Engineer: The target is a calcineurin-like phosphoesterase domain-containing protein from Candidatus Woesearchaeota.

Target sequence: MKLVAFVDLHADGRRLKQLRMLVQREKPSLLLCAGDISVFEQGLGEMLFAINQMGKAVIVHGNHESEERMADLAGFFEDISFVHNGFIVHENVAIVGHGGGGFDTRDRSFERTGKKLHRALAKHKGKSIFIMHAPPYGTALDAIMDGHRGSKSYREFIEKAQPDLAICGHFHEHAGKEDRIGKTRVINPGPRGMVIEL

Starting nanobody, numbered sequentially: EVQLVESGGGLVQPGGSLRLSCTASGMFTIILQMGWYRQAPGNQRELAATITNGGRTNYADSVKGRFTISRDKNTVYLQMNSLKPEDTAVYYCHLAALIPGRGLEHYWGQGTQVTVSS

Predicted starting complex, target first:
């Protein structure tokens, strides 16, 4: 299954145009977005409309979108699935999402709901993906000058659930980078996007 | 600025048909969804049918198979067949649209009376 992953568009028309060209060339069966589609919700509806015209998408919100606004607007688009605190299956690939964050190393709410999501993934016999916005702690994707600024809560979830792929953004200087947590491939696809065979 | 103009209501016998229409006008970037809600005396306003920009429809269980929603550009239609006395209500056109500089906004028509009575 061919996927295109992206993040951190920030309502930038040139980024959207470049992404549209990639999608037109590669013809993926699914788009995955790790959030920050808008600039503090400015342009969110228009960006979601444009993403929906490119294909079926599974998204989480970033720190530029509230959960409530993203859920409200995404609900108008039949080919967009907002999966914050949720689980979906597309062509035998399980997709779990948790959006927002990027400023705290722990999210106690996620630590509670993550147990339910892990149990759902453990029952799934196919490939699996975790979409987040903030990077997990302790990778090349959260490295800042003198340490790491990612989520310990997300890292612990990945260590337990061992999805095949984890997708994040937020730290723009790490766009295009990849790392691993155990067997899990972890990527920051950036606004240009990454093509993924799963 | 945004206006919704409804028409097509009236009095009809049980088993009859009516077709409602509603046209949206004003300054909007994208229409996300149009639809019909209804309110009988003493009740809360409830969904009857909606249609999204992409053509996905949603119906209340009470009208499935009898009502058909459709859209042509800025105009939404509700074909109501096999009408029952229980369908008697004021029917309100609803619009969800992106408005320049404001984002998502919701608009309602004045309502059109549908009366199903022998």
């Amino acid at each position: 299954m061919k996927l295109v992953a992206f993040v951190d568009l920030h309502a930038d028309g040139r980024r959207l145009k470049q992404l549209r060209m990639l999608v037109q060339r590669e013809k993926p069966s699914l788009l995955l977005c790790a959030g920050d589609i808008s600039v503090f919700e400015q342009g969110l509806g228009e960006m979601l409309f444009a993403i929906n015209q490119m294909g079926k998408a599974v998204i989480v919100h970033g720190n530029h979108e509230s959960e409530e606004r993203m859920a409200d607007l995404a609900g108008f688009f039949e080919d967009i699935s907002f999966v914050h605190n949720g689980f979906i299956v597309h062509e035998n690939v399980a997709i779990v999402g948790h959006g927002g964050g990027g400023f705290d190393t722990r999210d106690r709410s996620f630590e509670r709901t993550g147990k339910k999501l892990h149990r759902a993934l453990a029952k799934h016999k196919g490939k699996s993906i975790f979409i987040m916005h903030a990077p997990p702690y302790g990778t090349a994707l959260d490295a800042i000058m003198d340490g790491h600024r990612g989520s310990k809560s997300y890292r612990e979830f990945i260590e337990k659930a061992q999805p095949d792929l984890a997708i994040c953004g937020h730290f723009h200087e790490h766009a295009g980078k990849e790392d691993r947590i155990g067997k899990t491939r972890v990527i920051n696809p950036g606004p240009r996007g990454m093509v993924i065979e799963l | 600025e945004v206006q919704l103009v409804e028409s097509g209501g009236g009095l009809v016998q049980p088993g009859g048909s009516l077709r409602l229409s509603c046209t949206a006008s004003g300054m909007f970037t994208i229409i996300l969804q149009m639809g019909w809600y209804r309110q009988a005396p003493g009740n809360q306003r409830e969904l009857a049918a909606t249609i999204t920009n992409g053509g996905r429809t949603n119906y209340a269980d009470s009208v499935k198979g009898r009502f058909t929603i459709s859209r042509d550009k800025n105009t939404v239609y509700l074909q109501m067949n096999s009408l029952k006395p229980e369908d008697t209500a004021v029917y309100y056109c609803h619009l969800a649209a992106l408005i320049p500089g404001r984002g998502l906004e919701h608009y309602w028509g004045q309502g059109t009376q549908v009366t199903v009575s022998s």

Analyst: All structures and outcomes here are computed, not measured, so real binding may differ.

Engineer: What do T29S, G54N and H106F do together? The nanobody's Thr29 grazes target Glu46, Gly54 has no steady contact, and His106 grazes target Phe76.

Analyst: This mutant is predicted to bind far more weakly. It has no reliable pose, and the blame can't be assigned to one replacement.

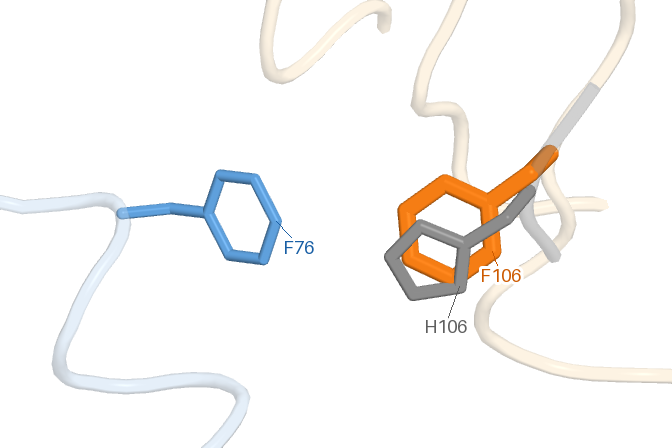
H106F beside target Phe76, with the old side chain gray, the new one orange and target residues blue. The close-ups each come from a single predicted structure, whose polar contacts are dashed; the description keeps to bonds found in a majority of the models.

Engineer: And A96M? Ala96, in CDR3, packs against target Phe76.

Analyst: That is predicted to be very damaging, leaving no dependable binding mode. Methionine probably needs more room than the aromatic ring allows.

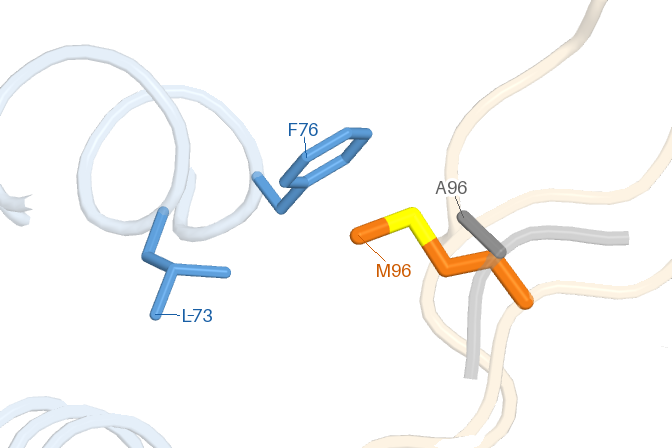
A96M with target Leu73 and Phe76.

Engineer: What about H106R, replacing the CDR3 histidine that grazes target Phe76?

Analyst: It is predicted to bind more tightly and becomes the parent. Arg106 forms a salt bridge with target Asp72, and Thr29 now packs against target Glu46. A long, positive side chain seems well suited to reaching that aspartate.

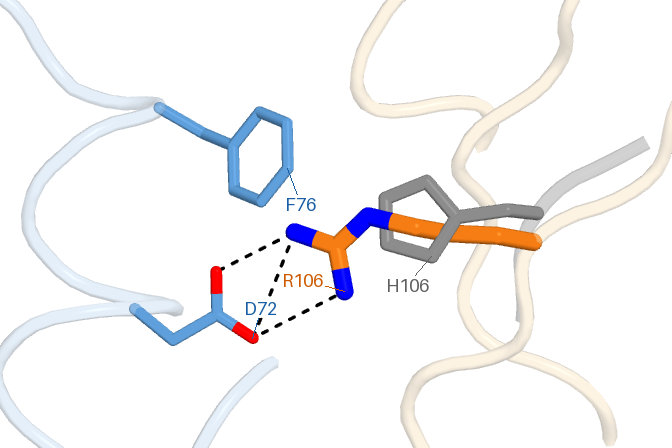
H106R with target Asp72 and Phe76.

Engineer: How does L98V fare? Leu98, in CDR3, rests on the target's helical Gly45 and Glu46.

Analyst: It is predicted to bind much worse than the parent, with no convincing pose. Glycine leaves the helix surface open, and this parent may rely on leucine's reach to cover it.

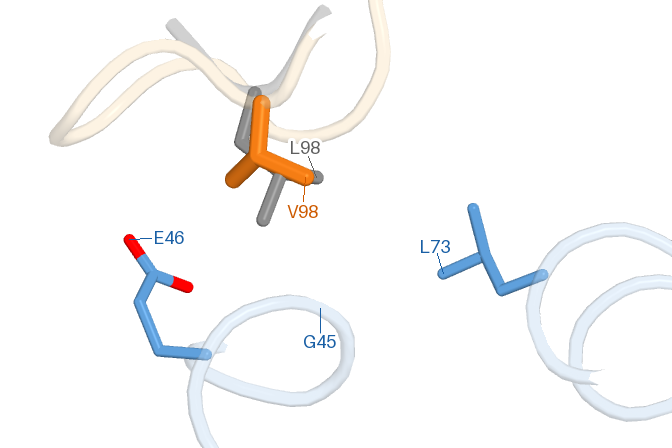
L98V with target Gly45, Glu46 and Leu73.

Engineer: Take T29S, T52R and R56F. Thr29 packs on target Glu46, and in CDR2 Thr52 skims target Phe76. Arg56 hydrogen-bonds to the target's Gly75 backbone and lies against its Glu78.

Analyst: The set is predicted to be tolerated, with no real gain, so the parent stays. Ser29 hydrogen-bonds to target Glu46, which Ile30 now touches too. Arg52 bonds to the target's Gly75 backbone, packs on its Phe76 and forms a salt bridge with its Glu78, against which Phe56 rests. One arginine apparently takes over the other's job.

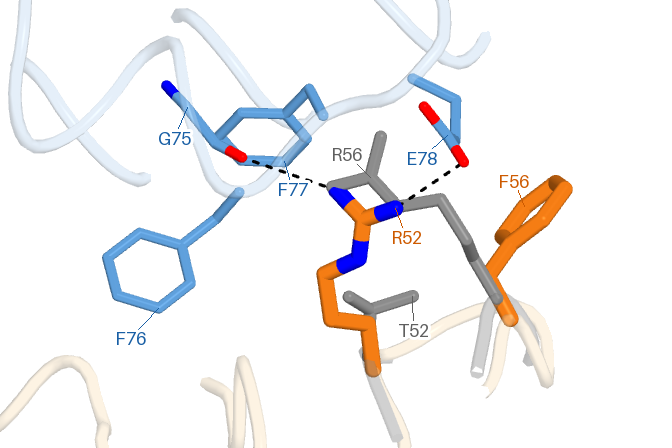
T52R and R56F with target Gly75, Phe76, Phe77 and Glu78.

Engineer: What happens with I30L, L32F and R56N? In CDR1, Ile30 contacts target Phe49, and Leu32 contacts target Phe76 and Phe77. Arg56 meets the target's Gly75 and Glu78.

Analyst: Together they are predicted to be very harmful, and no credible complex emerges. Reshaping two side chains against the aromatic patch could spoil the fit, though shortening Arg56 may also matter.

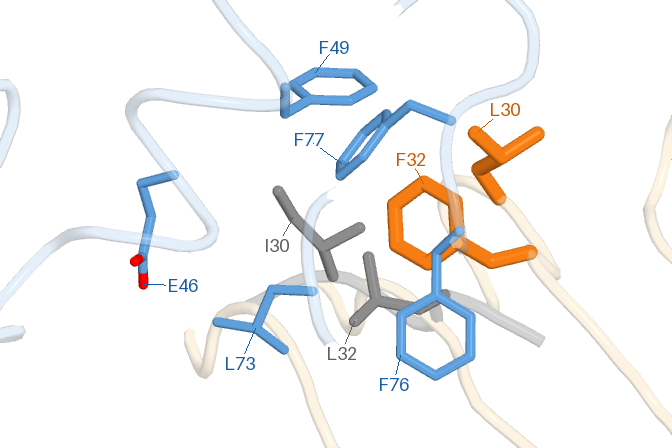
L32F and I30L with target Glu46, Phe49, Leu73, Phe76 and Phe77.

Engineer: And T52R alone, where threonine only skims target Phe76?

Analyst: It is predicted to be harmless but no better, and isn't kept. Arg52 packs on target Phe76 and bonds to the target's Gly75 backbone. Arg56 loses that bond and gains a salt bridge with target Glu78. This looks more like an exchange of contacts than a gain.

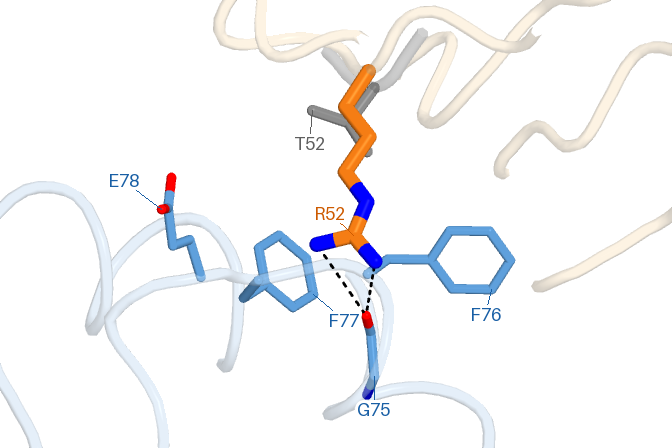
T52R with target Gly75, Phe76, Phe77 and Glu78.

Engineer: What about L32P, at the leucine lying against target Phe76 and Phe77?

Analyst: The mutant is predicted to bind far more weakly and finds no reliable pose. Proline likely covers those rings poorly, and it may distort CDR1 by restricting the backbone.

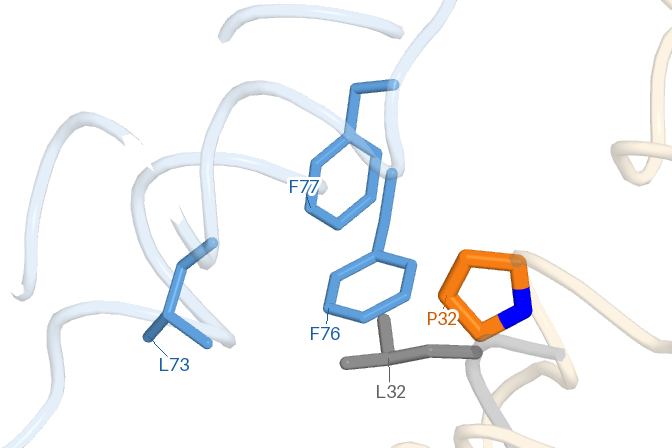
L32P with target Leu73, Phe76 and Phe77.

Engineer: Consider R56H, A96V and L98V. On the target, Arg56 touches Gly75 and Glu78, Ala96 touches Phe76, and Leu98 touches Gly45 and Glu46.

Analyst: These are predicted to be severely damaging, with the binding mode left uncertain. L98V already has that effect alone in this parent, so we learn little about the other two.

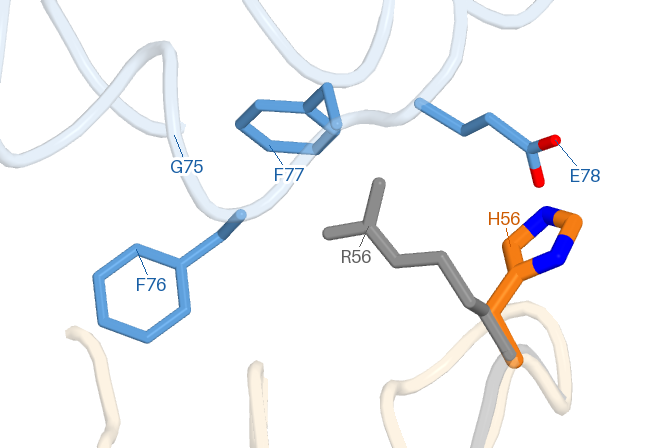
R56H, laid onto the parent's pose, with target Gly75, Phe76, Phe77 and Glu78.

Engineer: How about L32M, T52S and R106Q? Leu32 packs on target Phe76 and Phe77, Thr52 skims that same Phe76, and Arg106 pairs with target Asp72.

Analyst: This combination is predicted to bind much worse, without a trustworthy pose. Neutral glutamine cannot form the salt bridge, and flexible methionine may fit the rings less well, but neither effect is isolated.

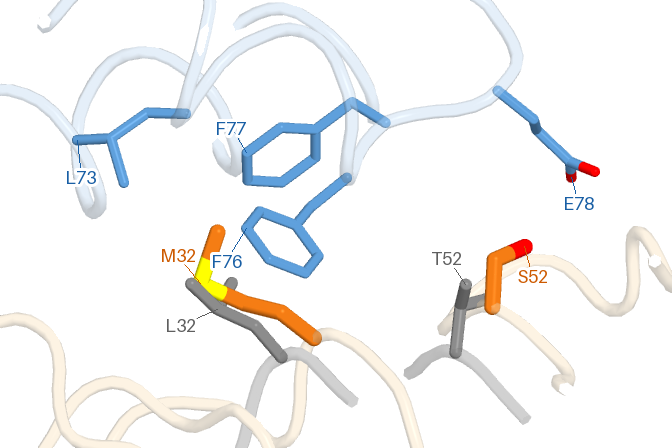
L32M and T52S with target Leu73, Phe76, Phe77 and Glu78.

Engineer: And L32V, N53S and L98A? Leu32 sits on target Phe76 and Phe77, Asn53 in CDR2 brushes target Phe49, and Leu98 covers target Gly45 and Glu46.

Analyst: Binding is predicted to be far weaker, and the pose is unresolved. All three side chains shrink, plausibly removing too much packing at once.

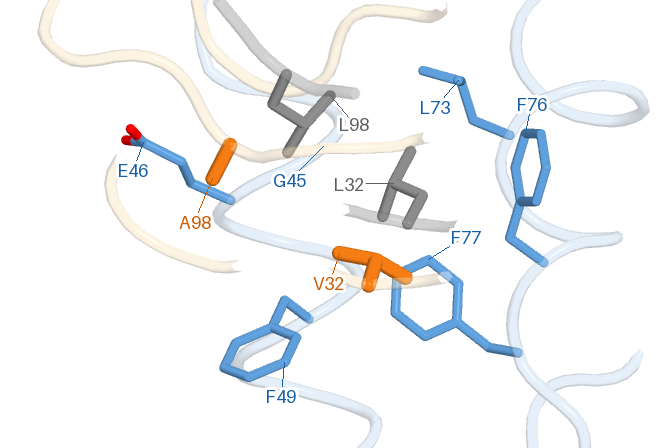
L32V and L98A with target Gly45, Glu46, Phe49, Leu73, Phe76 and Phe77.

Engineer: What do T29S, T52R and N53V give? Thr29 packs on target Glu46, while Thr52 and Asn53 only brush target Phe76 and Phe49, respectively.

Analyst: They are predicted to be advantageous, and all three pass into the new parent. Val53 packs against target Phe49 and Phe77. Ser29 hydrogen-bonds to target Glu46, with Ile30 packing alongside. Arg52 rests on target Phe76 and takes the bond to target Gly75 from Arg56, which pairs with target Glu78.

The other two replacements appeared earlier without a gain, so I suspect valine, whose nonpolar branches suit aromatic rings. It isn't tested alone, though.

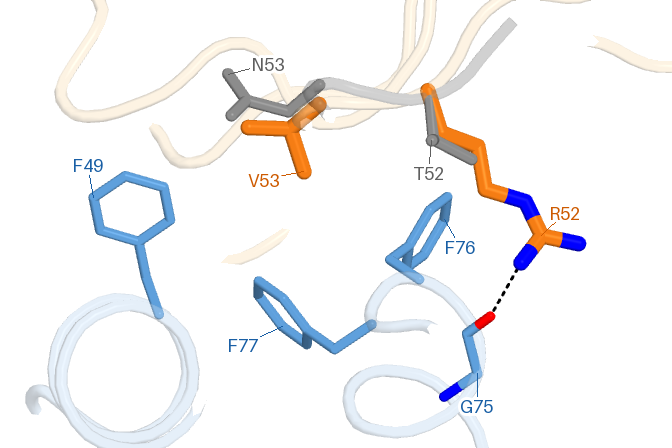
N53V and T52R with target Phe49, Gly75, Phe76 and Phe77.

Engineer: What about R52T, V53N and R106K? On the target, Arg52 engages Gly75 and Phe76, Val53 packs on Phe49 and Phe77, and Arg106 pairs with Asp72.

Analyst: That mutant is predicted to bind much more weakly. Lys106 keeps the salt bridge and packs on target Phe76, but Thr52 and Asn53 make only glancing contact. Ile30 loses its packing on target Glu46, and Arg56 its salt bridge with target Glu78. The thinner CDR2 contact is a likely cause, although lysine may contribute.

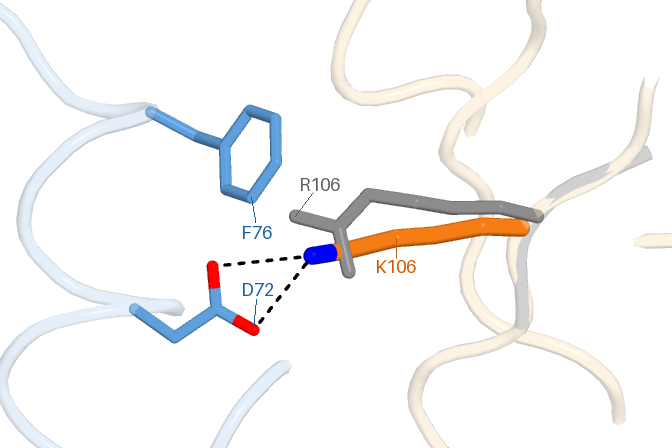
R106K with target Asp72 and Phe76.

Engineer: And L98N, where leucine covers target Gly45 and Glu46?

Analyst: It is predicted to be harmful. Asn98 hydrogen-bonds to target Glu46 but loses the packing. An exposed hydrogen bond competes with water, so it probably doesn't repay that loss.

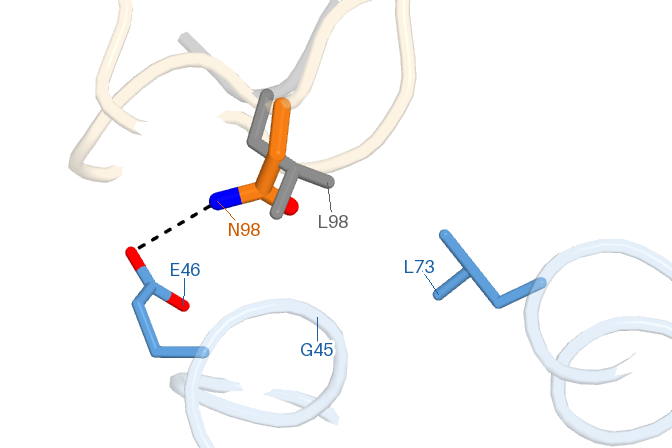
L98N with target Gly45, Glu46 and Leu73.

Engineer: How do R56F, L98V and E105Q fare? Arg56 pairs with target Glu78, Leu98 covers target Gly45 and Glu46, and Glu105 in CDR3 has no steady contact.

Analyst: This mutant is predicted to bind better and becomes the parent. Phe56 packs on target Glu78. Arg52 takes over that salt bridge and shifts its backbone bond from target Gly75 to Phe76. Leu104 gains packing on target Asp72, while Val98 only grazes target Gly45, Glu46 and Leu73.

Gln105 still has no steady contact, but removing a negative charge may help near an acidic surface. No replacement can be credited alone, and the contacts don't explain why valine is now accommodated. Perhaps the added CDR2 packing makes Leu98 less essential.

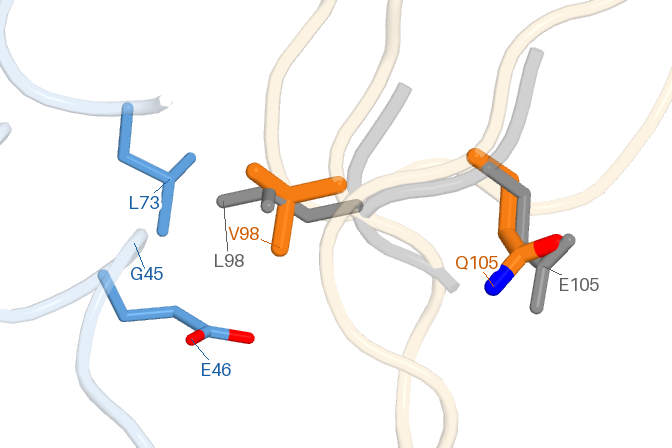
L98V and E105Q with target Gly45, Glu46 and Leu73.

Engineer: Which design is best overall?

Analyst: That last mutant, carrying T29S, T52R, N53V, R56F, L98V, E105Q and H106R. It is predicted to bind far more tightly than the starting nanobody, with a confidently modelled interface.

Final sequence: EVQLVESGGGLVQPGGSLRLSCTASGMFSIILQMGWYRQAPGNQRELAATIRVGGFTNYADSVKGRFTISRDKNTVYLQMNSLKPEDTAVYYCHLAAVIPGRGLQRYWGQGTQVTVSS

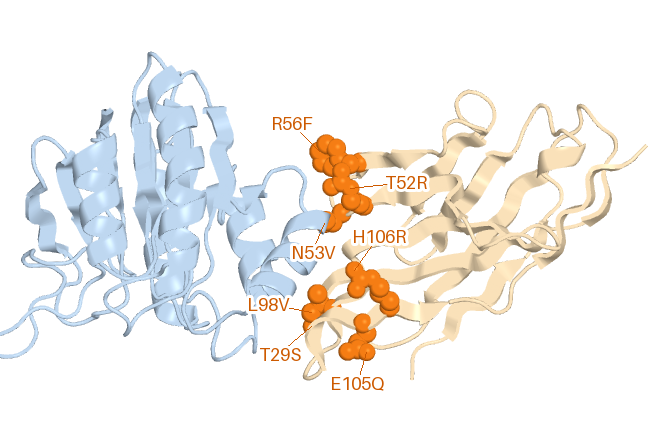
The final complex, with the target pale blue, the nanobody pale orange and side chains that differ from the start as orange spheres.

Engineer: So what does this target want from a binder?

Analyst: The predictions favor nonpolar cover for its Phe49, Phe76 and Phe77, supplied by the nanobody's Ile30, Leu32, Val53, Ala96 and Leu104, with Gln33 also against target Phe76. Around that patch, they favor partners for the target's acids: Arg106 for Asp72, Arg52 for Glu78, and Ser29's hydroxyl for Glu46. Arg106 has the clearest individual support. Position 56 can be aromatic when Arg52 supplies the charge.

They disfavor bulk at binder position 96, proline at 32 and asparagine at 98. Every mutant replacing Leu32 is predicted to bind far worse, though mostly alongside other replacements. Shortening Leu98 is risky, and valine there is favored only in the final combination.